Designing a minibinder against Hfq

The surface covered by this binder combined an exposed strand of the target, a proline-containing loop after it, and parts of two helices. The target was the RNA-binding protein Hfq from Armatimonadota, and the binder had 88 residues. All structures and binding outcomes were computed, and none was measured.

Target sequence: MNKSPLNLQDMFLNQVRKENIGVTIYLIGGVQLRGHVRGFDAFTILLESVGKPTQLVYKHAVTSIVPARPVPNFYSEVHRELSGEKLEREQQPASTTTSQS

Starting binder: LSRLERRLLYFRLYSKGGKFGAYVDDEDILVFDLGDMAVEYPVREWTVRELEDFIAFIRRNREDFEKYIDVDELLKRLEGALERLRRQ

Structure prediction before any mutation:
């Protein structure tokens, strides 16, 4: 199931929301939506565009997002999630010989 | 190839099957493949400094990224994109 603690999508959405960075969202089927992320939850993204009603976008329909400018804080956060802050992994051991991570 | 088909191809070729991919495609688009979606950067629209900073960031943190991606290929493509960007 996709309940893992690492949620890079939400990290990205939060960063562009906080920094008010405009995005172009590409959907399945080739539709493009341009605007600013105002919020999101587990299933949807709230996208506000100038001169248009705010749109509710299903995450399931999104194929890619292009921010209007680099988001360096995002890839720094990705690095933190991928690196040794995962630490020594105090996860439960498998029921095998002695492997404890 | 459509945008999605291109992404799936590049992820298969240049990622190590984890939850994260990072590569540059034939159009100089840097792609962070997050599984459910991708974040795409057309690096031709970056400044030289922004691309240099990203390259330095990857080099500095190589051993953490290489668990998930082909870092040598990523850097090769980024350096090529940097050369092209400097000629503008």
């Amino acid at each position: 199931m996709n309940k893992s603690p690492l949620n890079l999508q939400d990290m990205f959405l939060n960063q562009v929301r906080k920094e008010n960075i405009g995005v172009t969202i590409y959907l399945i089927g080739g539709v493009q939506l341009r605007g600013h992320v105002r919020g999101f939850d587990a299933f949807t993204i709230l996208l506000e565009s100038v001169g248009k009603p705010t749109q509710l976008v299903y995450k399931h329909a999104v194929t890619s997002i292009v921010p209007a400018r680099p988001v360096p804080n995002f890839y720094s956060e990705v690095h933190r999630e991928l690196s040794g802050e995962k630490l020594e992994r105090e996860q439960q051991p498998a029921s095998t010989t002695t492997s404890q991570s | 190839l459509s945008r999605l088909e291109r992404r799936l191809l590049y992820f298969r070729l240049y990622s190590k099957g984890g939850k994260f991919g990072a590569y540059v495609d034939d159009e100089d688009i840097l792609v962070f493949d997050l599984g459910d979606m991708a974040v795409e950067y057309p690096v031709r629209e970056w400044t030289v400094r922004e691309l240099e900073d990203f390259i330095a960031f990857i080099r500095r943190n190589r051993e953490d990224f290489e668990k998930y991606i082909d870092v040598d290929e990523l850097l090769k493509r980024l350096e090529g994109a940097l050369e092209r960007l400097r000629r503008q």

In the starting model, the binder's third strand paired with the target's strand at Thr63 and Ile65. The binder's second helix lay against target Tyr75, His79 and Leu82, while its loops reached target Leu8 and Gln9. Each candidate was made from, and compared with, the best design so far, called the parent.

The first candidate had phenylalanine in place of Arg7, methionine in place of Tyr41 and tyrosine in place of Phe57. It ranked far worse, and no reliable complex was modelled. In the parent, binder Arg7 and Tyr41 hydrogen-bonded to the target backbone at Thr63 and Val71, and Phe57 rested on target Tyr75, Ser76 and His79. Neither new side chain at 7 or 41 could supply such a bond, but no single cause was isolated.

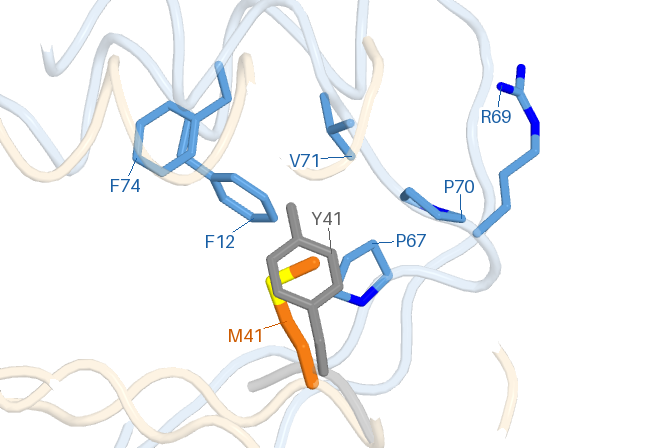
Methionine in place of binder Tyr41, overlaid on the parent's pose near target Pro67, Pro70 and Val71, with the old side chain gray, the new one orange and target residues blue. The close-ups each come from a single predicted structure, whose polar contacts are dashed; the discussion ignores those that don't recur across predictions.

Lysine in place of Met37, glycine in place of Ala38 and methionine in place of Tyr68 underperformed badly in silico, leaving the binding pose uncertain. Binder Met37 had lain against target Gln9, Val62 and Ile65, Ala38 had paired with the target strand, and Tyr68 had touched target Leu82. A charge beside valine and isoleucine was one plausible cost.

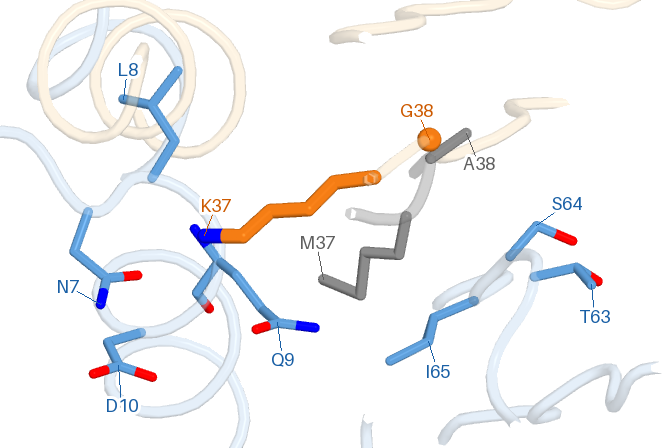
Lysine and glycine in place of binder Met37 and Ala38, overlaid on the parent's pose near target Gln9, Thr63 and Ile65.

Isoleucine in place of Ala38, alanine in place of Glu40 and glutamate in place of Asp64 were together predicted to diminish binding greatly. No dependable pose emerged. The mutations removed the side chain that had hydrogen-bonded to target Ser64, lengthened one bonded to target His79, and added bulk where the strands paired. Any of these could have mattered.

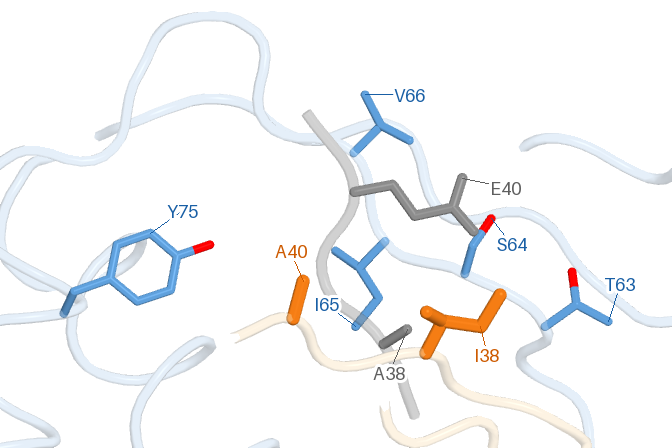
Isoleucine and alanine in place of binder Ala38 and Glu40, beside target Thr63 to Val66.

With serine in place of Val39, arginine in place of Glu40 and leucine in place of Phe65, the design ranked far worse and could not be placed confidently. Binder Val39 had given target Phe12 and Pro67 a nonpolar partner, a role that serine fills poorly. However, the charge reversal beside target Ser64 and the loss of a ring against target His79 and Leu82 were also possible causes.

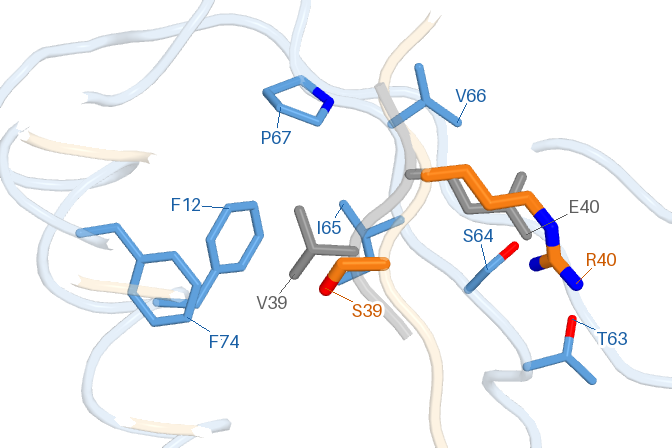
Serine and arginine in place of binder Val39 and Glu40, overlaid on the parent's pose near target Phe12, Ser64 and Pro67.

Glutamate in place of Leu13 was predicted to be neutral. Neither side chain at this position in the binder's first helix made lasting contact with Hfq, which probably explained the tolerance. The starting design remained the parent.

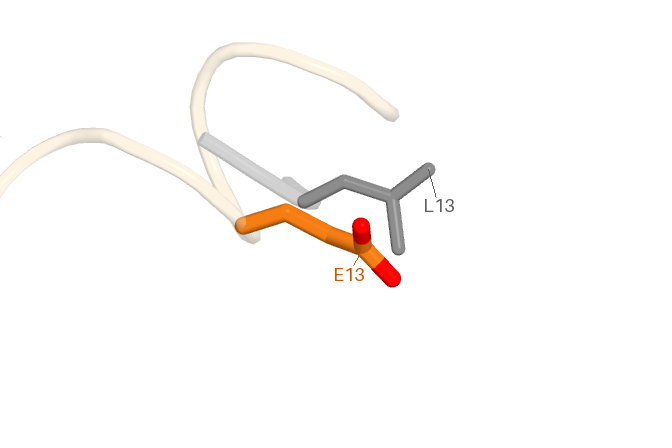
Glutamate in place of binder Leu13, with no target residue near enough to be drawn.

Aspartate in place of Phe57 was predicted to be strongly deleterious, and the complex became too uncertain to describe. As a lone mutation, it tied the loss to this position. A small charged group presumably could not replace the broad nonpolar ring that had covered target Tyr75, Ser76 and His79.

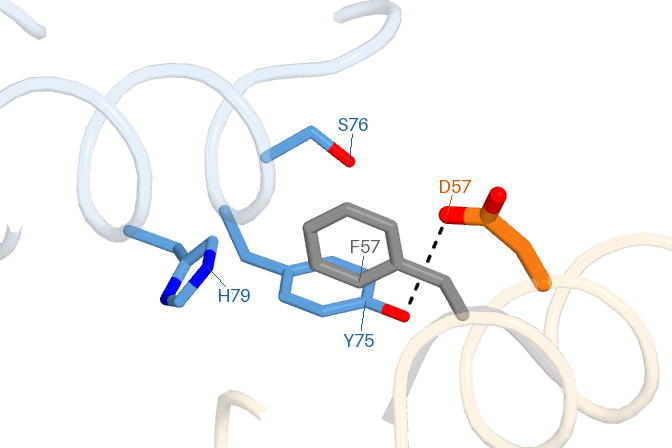
Aspartate in place of binder Phe57, with target Tyr75, Ser76 and His79.

A candidate carrying tyrosine in place of Trp46, methionine in place of Phe54 and leucine in place of Phe65 underperformed in silico. Binder Tyr46 still met target Pro70, and Met54 still met target Tyr75, but Leu65 touched His79 without reaching Leu82. Binder Arg3 gained a hydrogen bond to target Ser64. Shrinking or removing the rings may have loosened the packing more than that bond could offset.

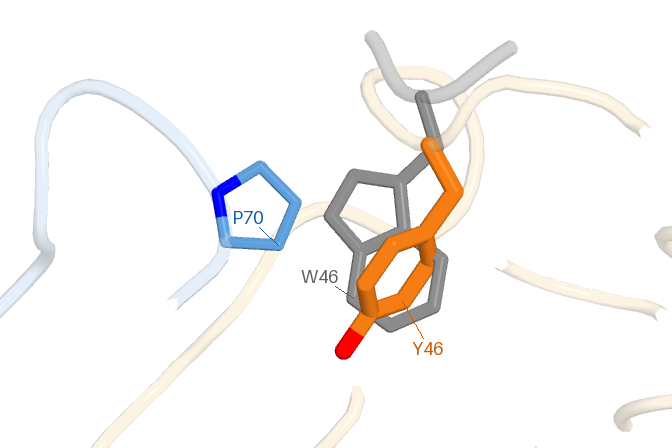
Tyrosine in place of binder Trp46, next to target Pro70.

Phenylalanine in place of Tyr41 was predicted to boost binding greatly. Deleting the hydroxyl from this binder strand residue gave up the hydrogen bond to the backbone of target Val71. The ring stayed against target Pro67 and Pro70, however, and now also packed against Val71 and Tyr75. The pocket apparently favored a wholly nonpolar ring, a reminder that a hydrogen bond need not repay the cost of burying a polar group. This candidate became the parent.

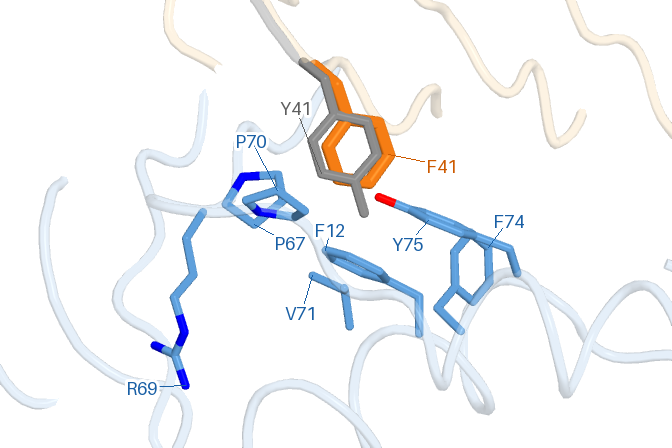
Phenylalanine in place of binder Tyr41, among target Pro67, Pro70, Val71 and Tyr75.

Tryptophan in place of Phe57 ranked far worse than this parent. The larger ring kept target Tyr75 and His79 but lost Ser76. Elsewhere, binder Phe41 came away from target Pro70, although Glu40 gained a hydrogen bond to target Ser64. Taken with the aspartate result, this suggested that the site required a particular shape as well as a nonpolar surface.

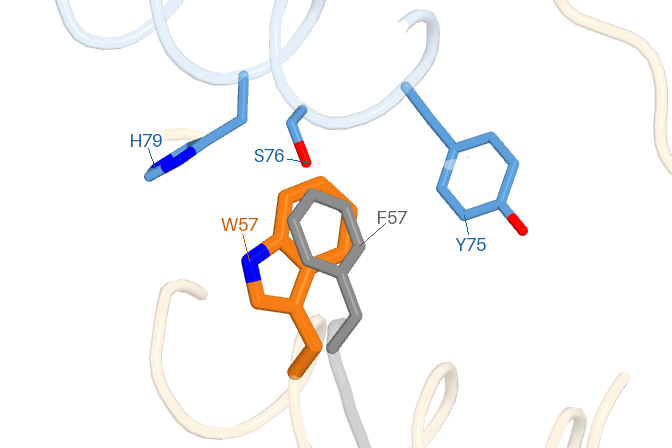
Tryptophan in place of binder Phe57, with target Tyr75, Ser76 and His79.

Glutamate in place of Asp36, leucine in place of Phe57 and asparagine in place of Lys67 were predicted to diminish binding. Binder Glu36 made a backbone hydrogen bond to target Gln9, and Asn67 removed a positive charge near target Lys86. Against these apparent gains, Leu57 fell short of target His79, and Phe41 lost target Pro70. Poorer packing was a likely explanation, though not an isolated one.

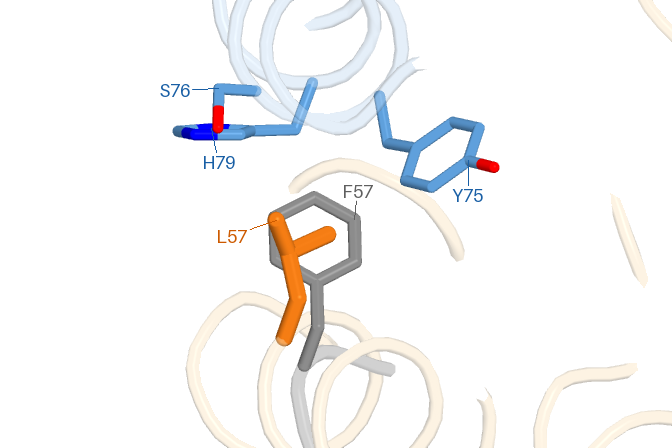
Leucine in place of binder Phe57, with target Tyr75, Ser76 and His79.

Glycine in place of Ala38 left the ranking essentially unchanged and was not carried forward. The backbone hydrogen bonds to target Thr63 and Ile65 persisted, and binder Glu40 gained one to target Ser64. The methyl group thus seemed dispensable. In hindsight, Lys37 or Met68 was the likelier problem in the second candidate, although its parent was different.

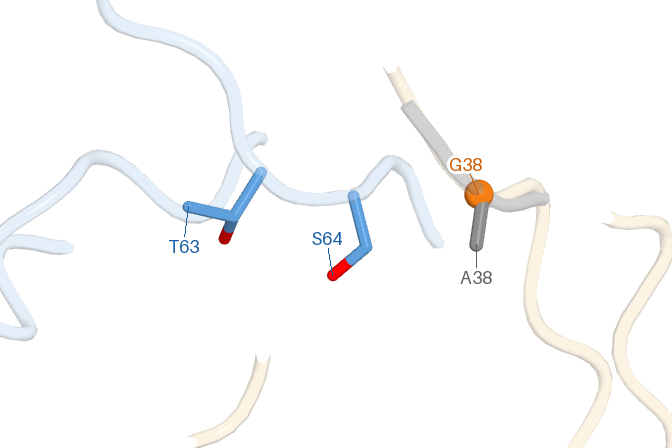
Glycine in place of binder Ala38, beside target Thr63 and Ser64.

Leucine in place of Ala38, leucine in place of Val39 and glutamate in place of Phe41 underperformed severely in silico. The binder moved, and none of these strand positions retained a stable contact with Hfq. Binder Arg7, Phe20 and Pro42 also lost target Thr63, Val78 and Val66, respectively. Extra bulk along the paired strand and a charge at the nonpolar pocket could each have displaced it.

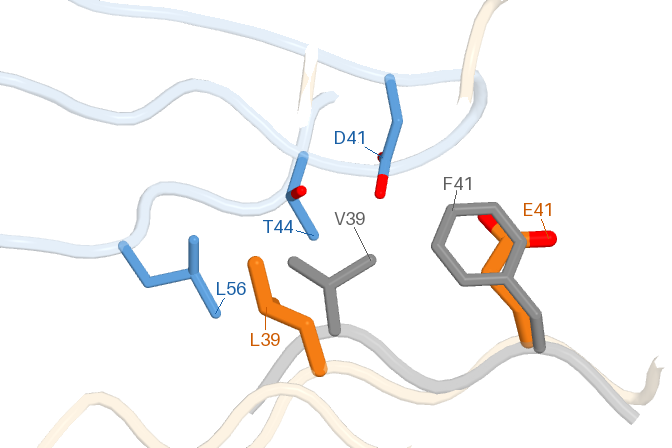
Leucine and glutamate in place of binder Val39 and Phe41, with the parent overlaid on the new pose near target Asp41, Thr44 and Leu56.

Histidine in place of Lys19, phenylalanine in place of Leu34 and arginine in place of Glu50 were predicted to be highly deleterious. Binder Phe34 added target Phe74 to its contacts with Leu8 and Gln9, Arg50 still met target Pro70, and His19 lost only a glancing touch on the target's tail. Yet the pose shifted, taking binder Val39 off target Pro67 and Phe41 off Pro70 and Val71. The local gain seemed to come at the expense of central packing.

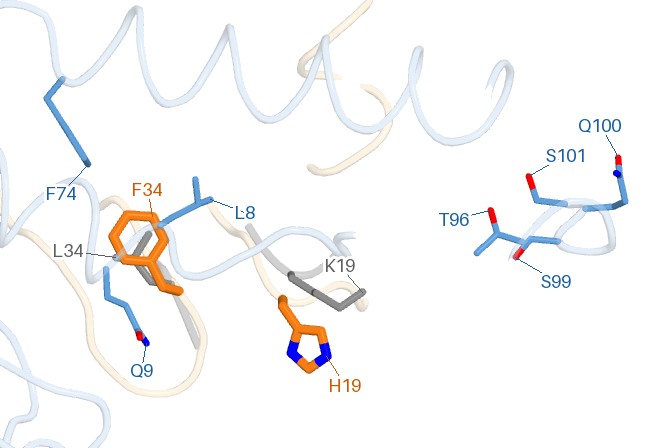
Phenylalanine and histidine in place of binder Leu34 and Lys19, with target Leu8, Gln9, Phe74, Gln100 and Ser101.

Another candidate combined arginine in place of Glu40, tyrosine in place of Phe57 and leucine in place of Asn61, and it ranked far worse. Binder Arg40 kept the strand pairing and reached target Val66. Tyr57 hydrogen-bonded to the backbone of target Tyr75 but lost Ser76 and His79, while Leu61 touched His79 without asparagine's hydrogen bond. Binder Arg7 also lost its bond to target Thr63. A weaker hold around His79 may have contributed.

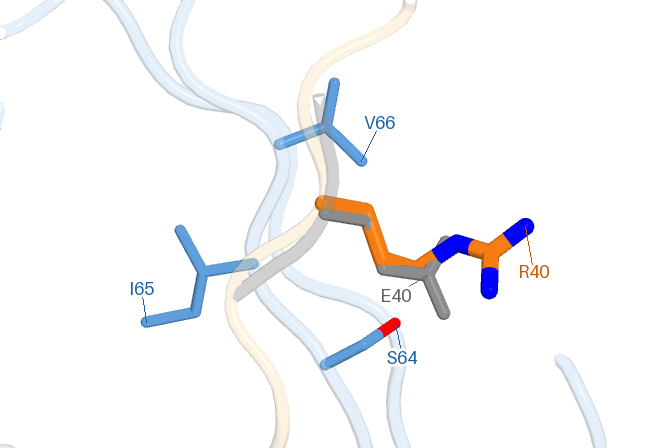
Arginine in place of binder Glu40, beside target Ser64, Ile65 and Val66.

Glutamate in place of the binder's Leu8, aspartate in place of its Lys19 and alanine in place of its Val71 outperformed the parent in silico, and all were carried forward. None of the new residues contacted Hfq steadily, and of the old ones only Lys19 had brushed it, at Gln100 and Ser101. Elsewhere, binder Leu4 settled against target Thr63, and Leu34 formed a backbone hydrogen bond to target Gln9. The effect may have been indirect, since the mutated residues' own contacts did not explain it.

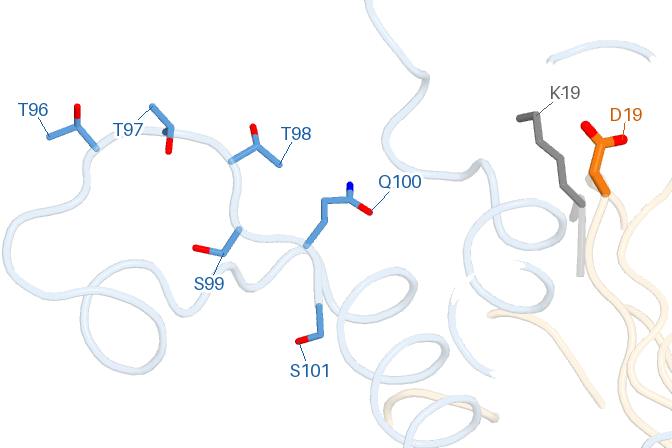
Aspartate in place of binder Lys19, near the target's tail from Thr96 to Ser101.

Threonine in place of Phe32 ranked worse than the new parent. On the binder's second strand, the ring had spanned target Phe74 and Tyr75, whereas threonine touched and hydrogen-bonded to Tyr75 alone. Neighbors rearranged: binder Leu30 and Phe65 gained target Tyr75 as Trp46 lost it, and Phe41 exchanged Pro70 and Tyr75 for Phe74. A small polar group appeared to fill this aromatic cluster less well.

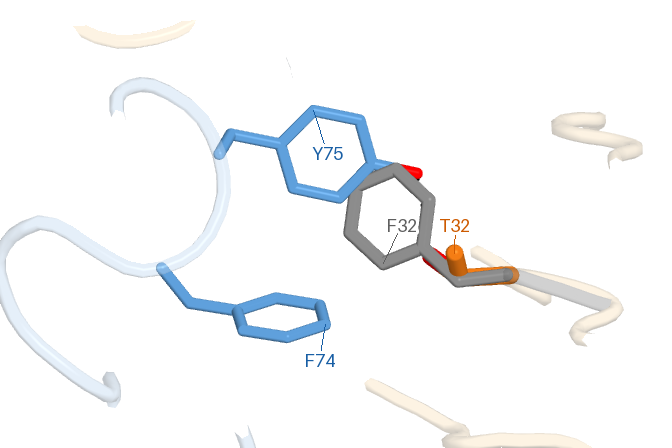
Threonine in place of binder Phe32, with target Phe74 and Tyr75.

Alanine in place of Leu34, histidine in place of Met37 and tyrosine in place of Phe57 were predicted to diminish binding sharply. Binder Ala34 retained only target Leu8. His37 bonded to the backbone of target Leu8 and Gln9 but left Val62 and Ile65, and Tyr57 bonded to His79 but left Ser76. Binder Ala38 lost its strand pairing, and Val39 lost target Pro67. The new polar contacts apparently could not compensate.

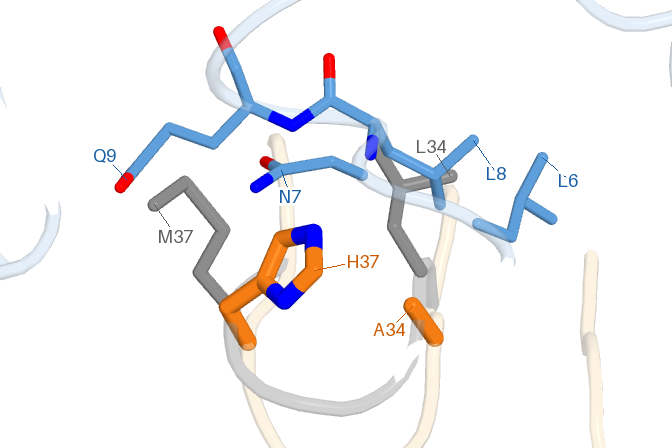
Alanine and histidine in place of binder Leu34 and Met37, with the parent overlaid on the new pose near target Leu6 to Gln9.

Glutamate in place of Met37 underperformed by a wide margin in silico. It hydrogen-bonded to target Gln9 but gave up Val62 and Ile65. Binder Leu34 also lost target Phe74 and its bond to Gln9, and Val39 lost target Pro67. Consistent with the lysine and histidine candidates, this lone mutation suggested that methionine's nonpolar reach anchored the loop.

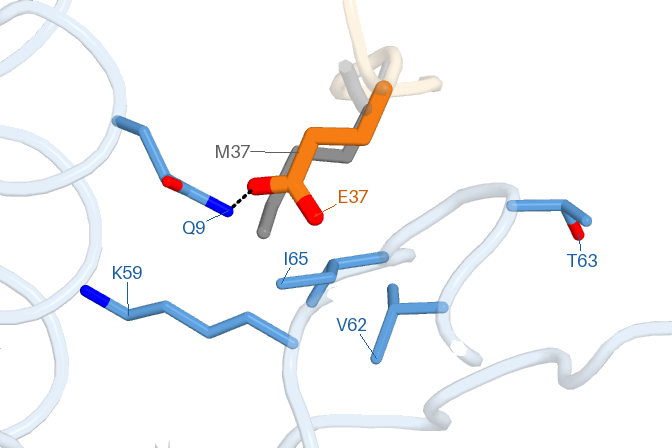
Glutamate in place of binder Met37, with target Gln9, Lys59, Val62 and Ile65.

Arginine in place of Glu40, tyrosine in place of Phe41 and phenylalanine in place of Asn61 ranked far worse, with no trustworthy pose. The candidate reversed the charge beside target Ser64, removed a hydrogen-bond partner of target His79 and restored the hydroxyl at position 41. The earlier single mutation implicated that hydroxyl, but the other mutations could also have contributed.

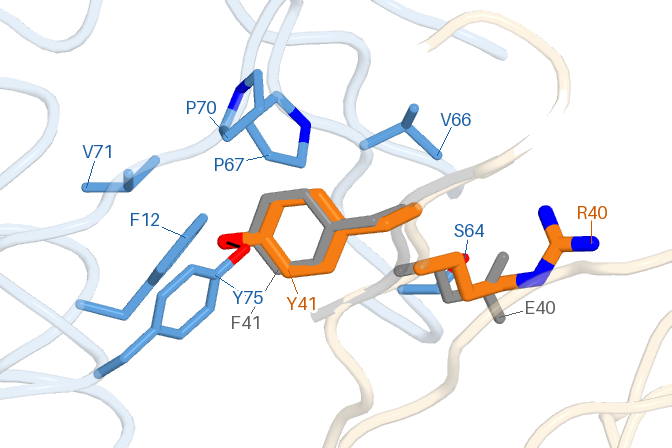
Arginine and tyrosine in place of binder Glu40 and Phe41, with target Ser64, Val66, Pro67, Pro70 and Val71.

The best design overall carried Glu8, Asp19, Phe41 and Ala71. It ranked far better than the start, and its interface was predicted with confidence.

Final binder: LSRLERRELYFRLYSKGGDFGAYVDDEDILVFDLGDMAVEFPVREWTVRELEDFIAFIRRNREDFEKYIDADELLKRLEGALERLRRQ

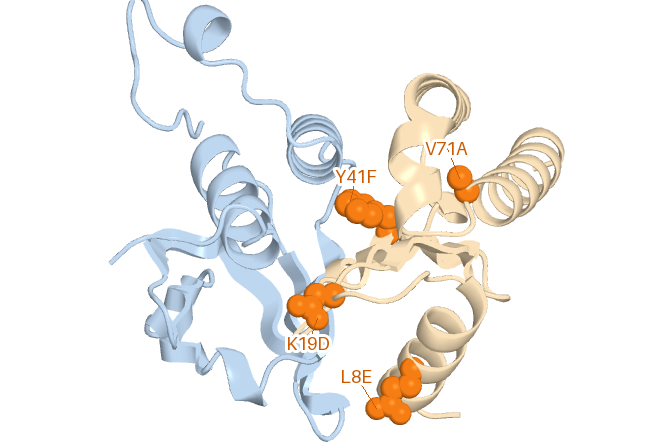
The whole final complex, with the target pale blue, the binder pale orange and side chains that differ from the start as orange spheres.

The predictions favored a binder that paired its backbone with target Thr63 and Ile65 and surrounded that pairing with well-fitted nonpolar side chains. Single mutations gave the clearest evidence: phenylalanine at binder position 41 against target Pro67, Pro70, Val71 and Tyr75, at 57 against Tyr75, Ser76 and His79, and at 32 against Phe74 and Tyr75, with methionine at 37 reaching Val62 and Ile65. Position 38 accepted alanine or glycine. Less directly, the results favored keeping binder Leu34, Val39, Glu40, the rings at 46, 54 and 65, and Asn61 and Asp64 as polar partners for target His79. They argued against charge at 37 or 57, extra bulk at 57, a hydroxyl at 41, and trading nonpolar packing for a new hydrogen bond.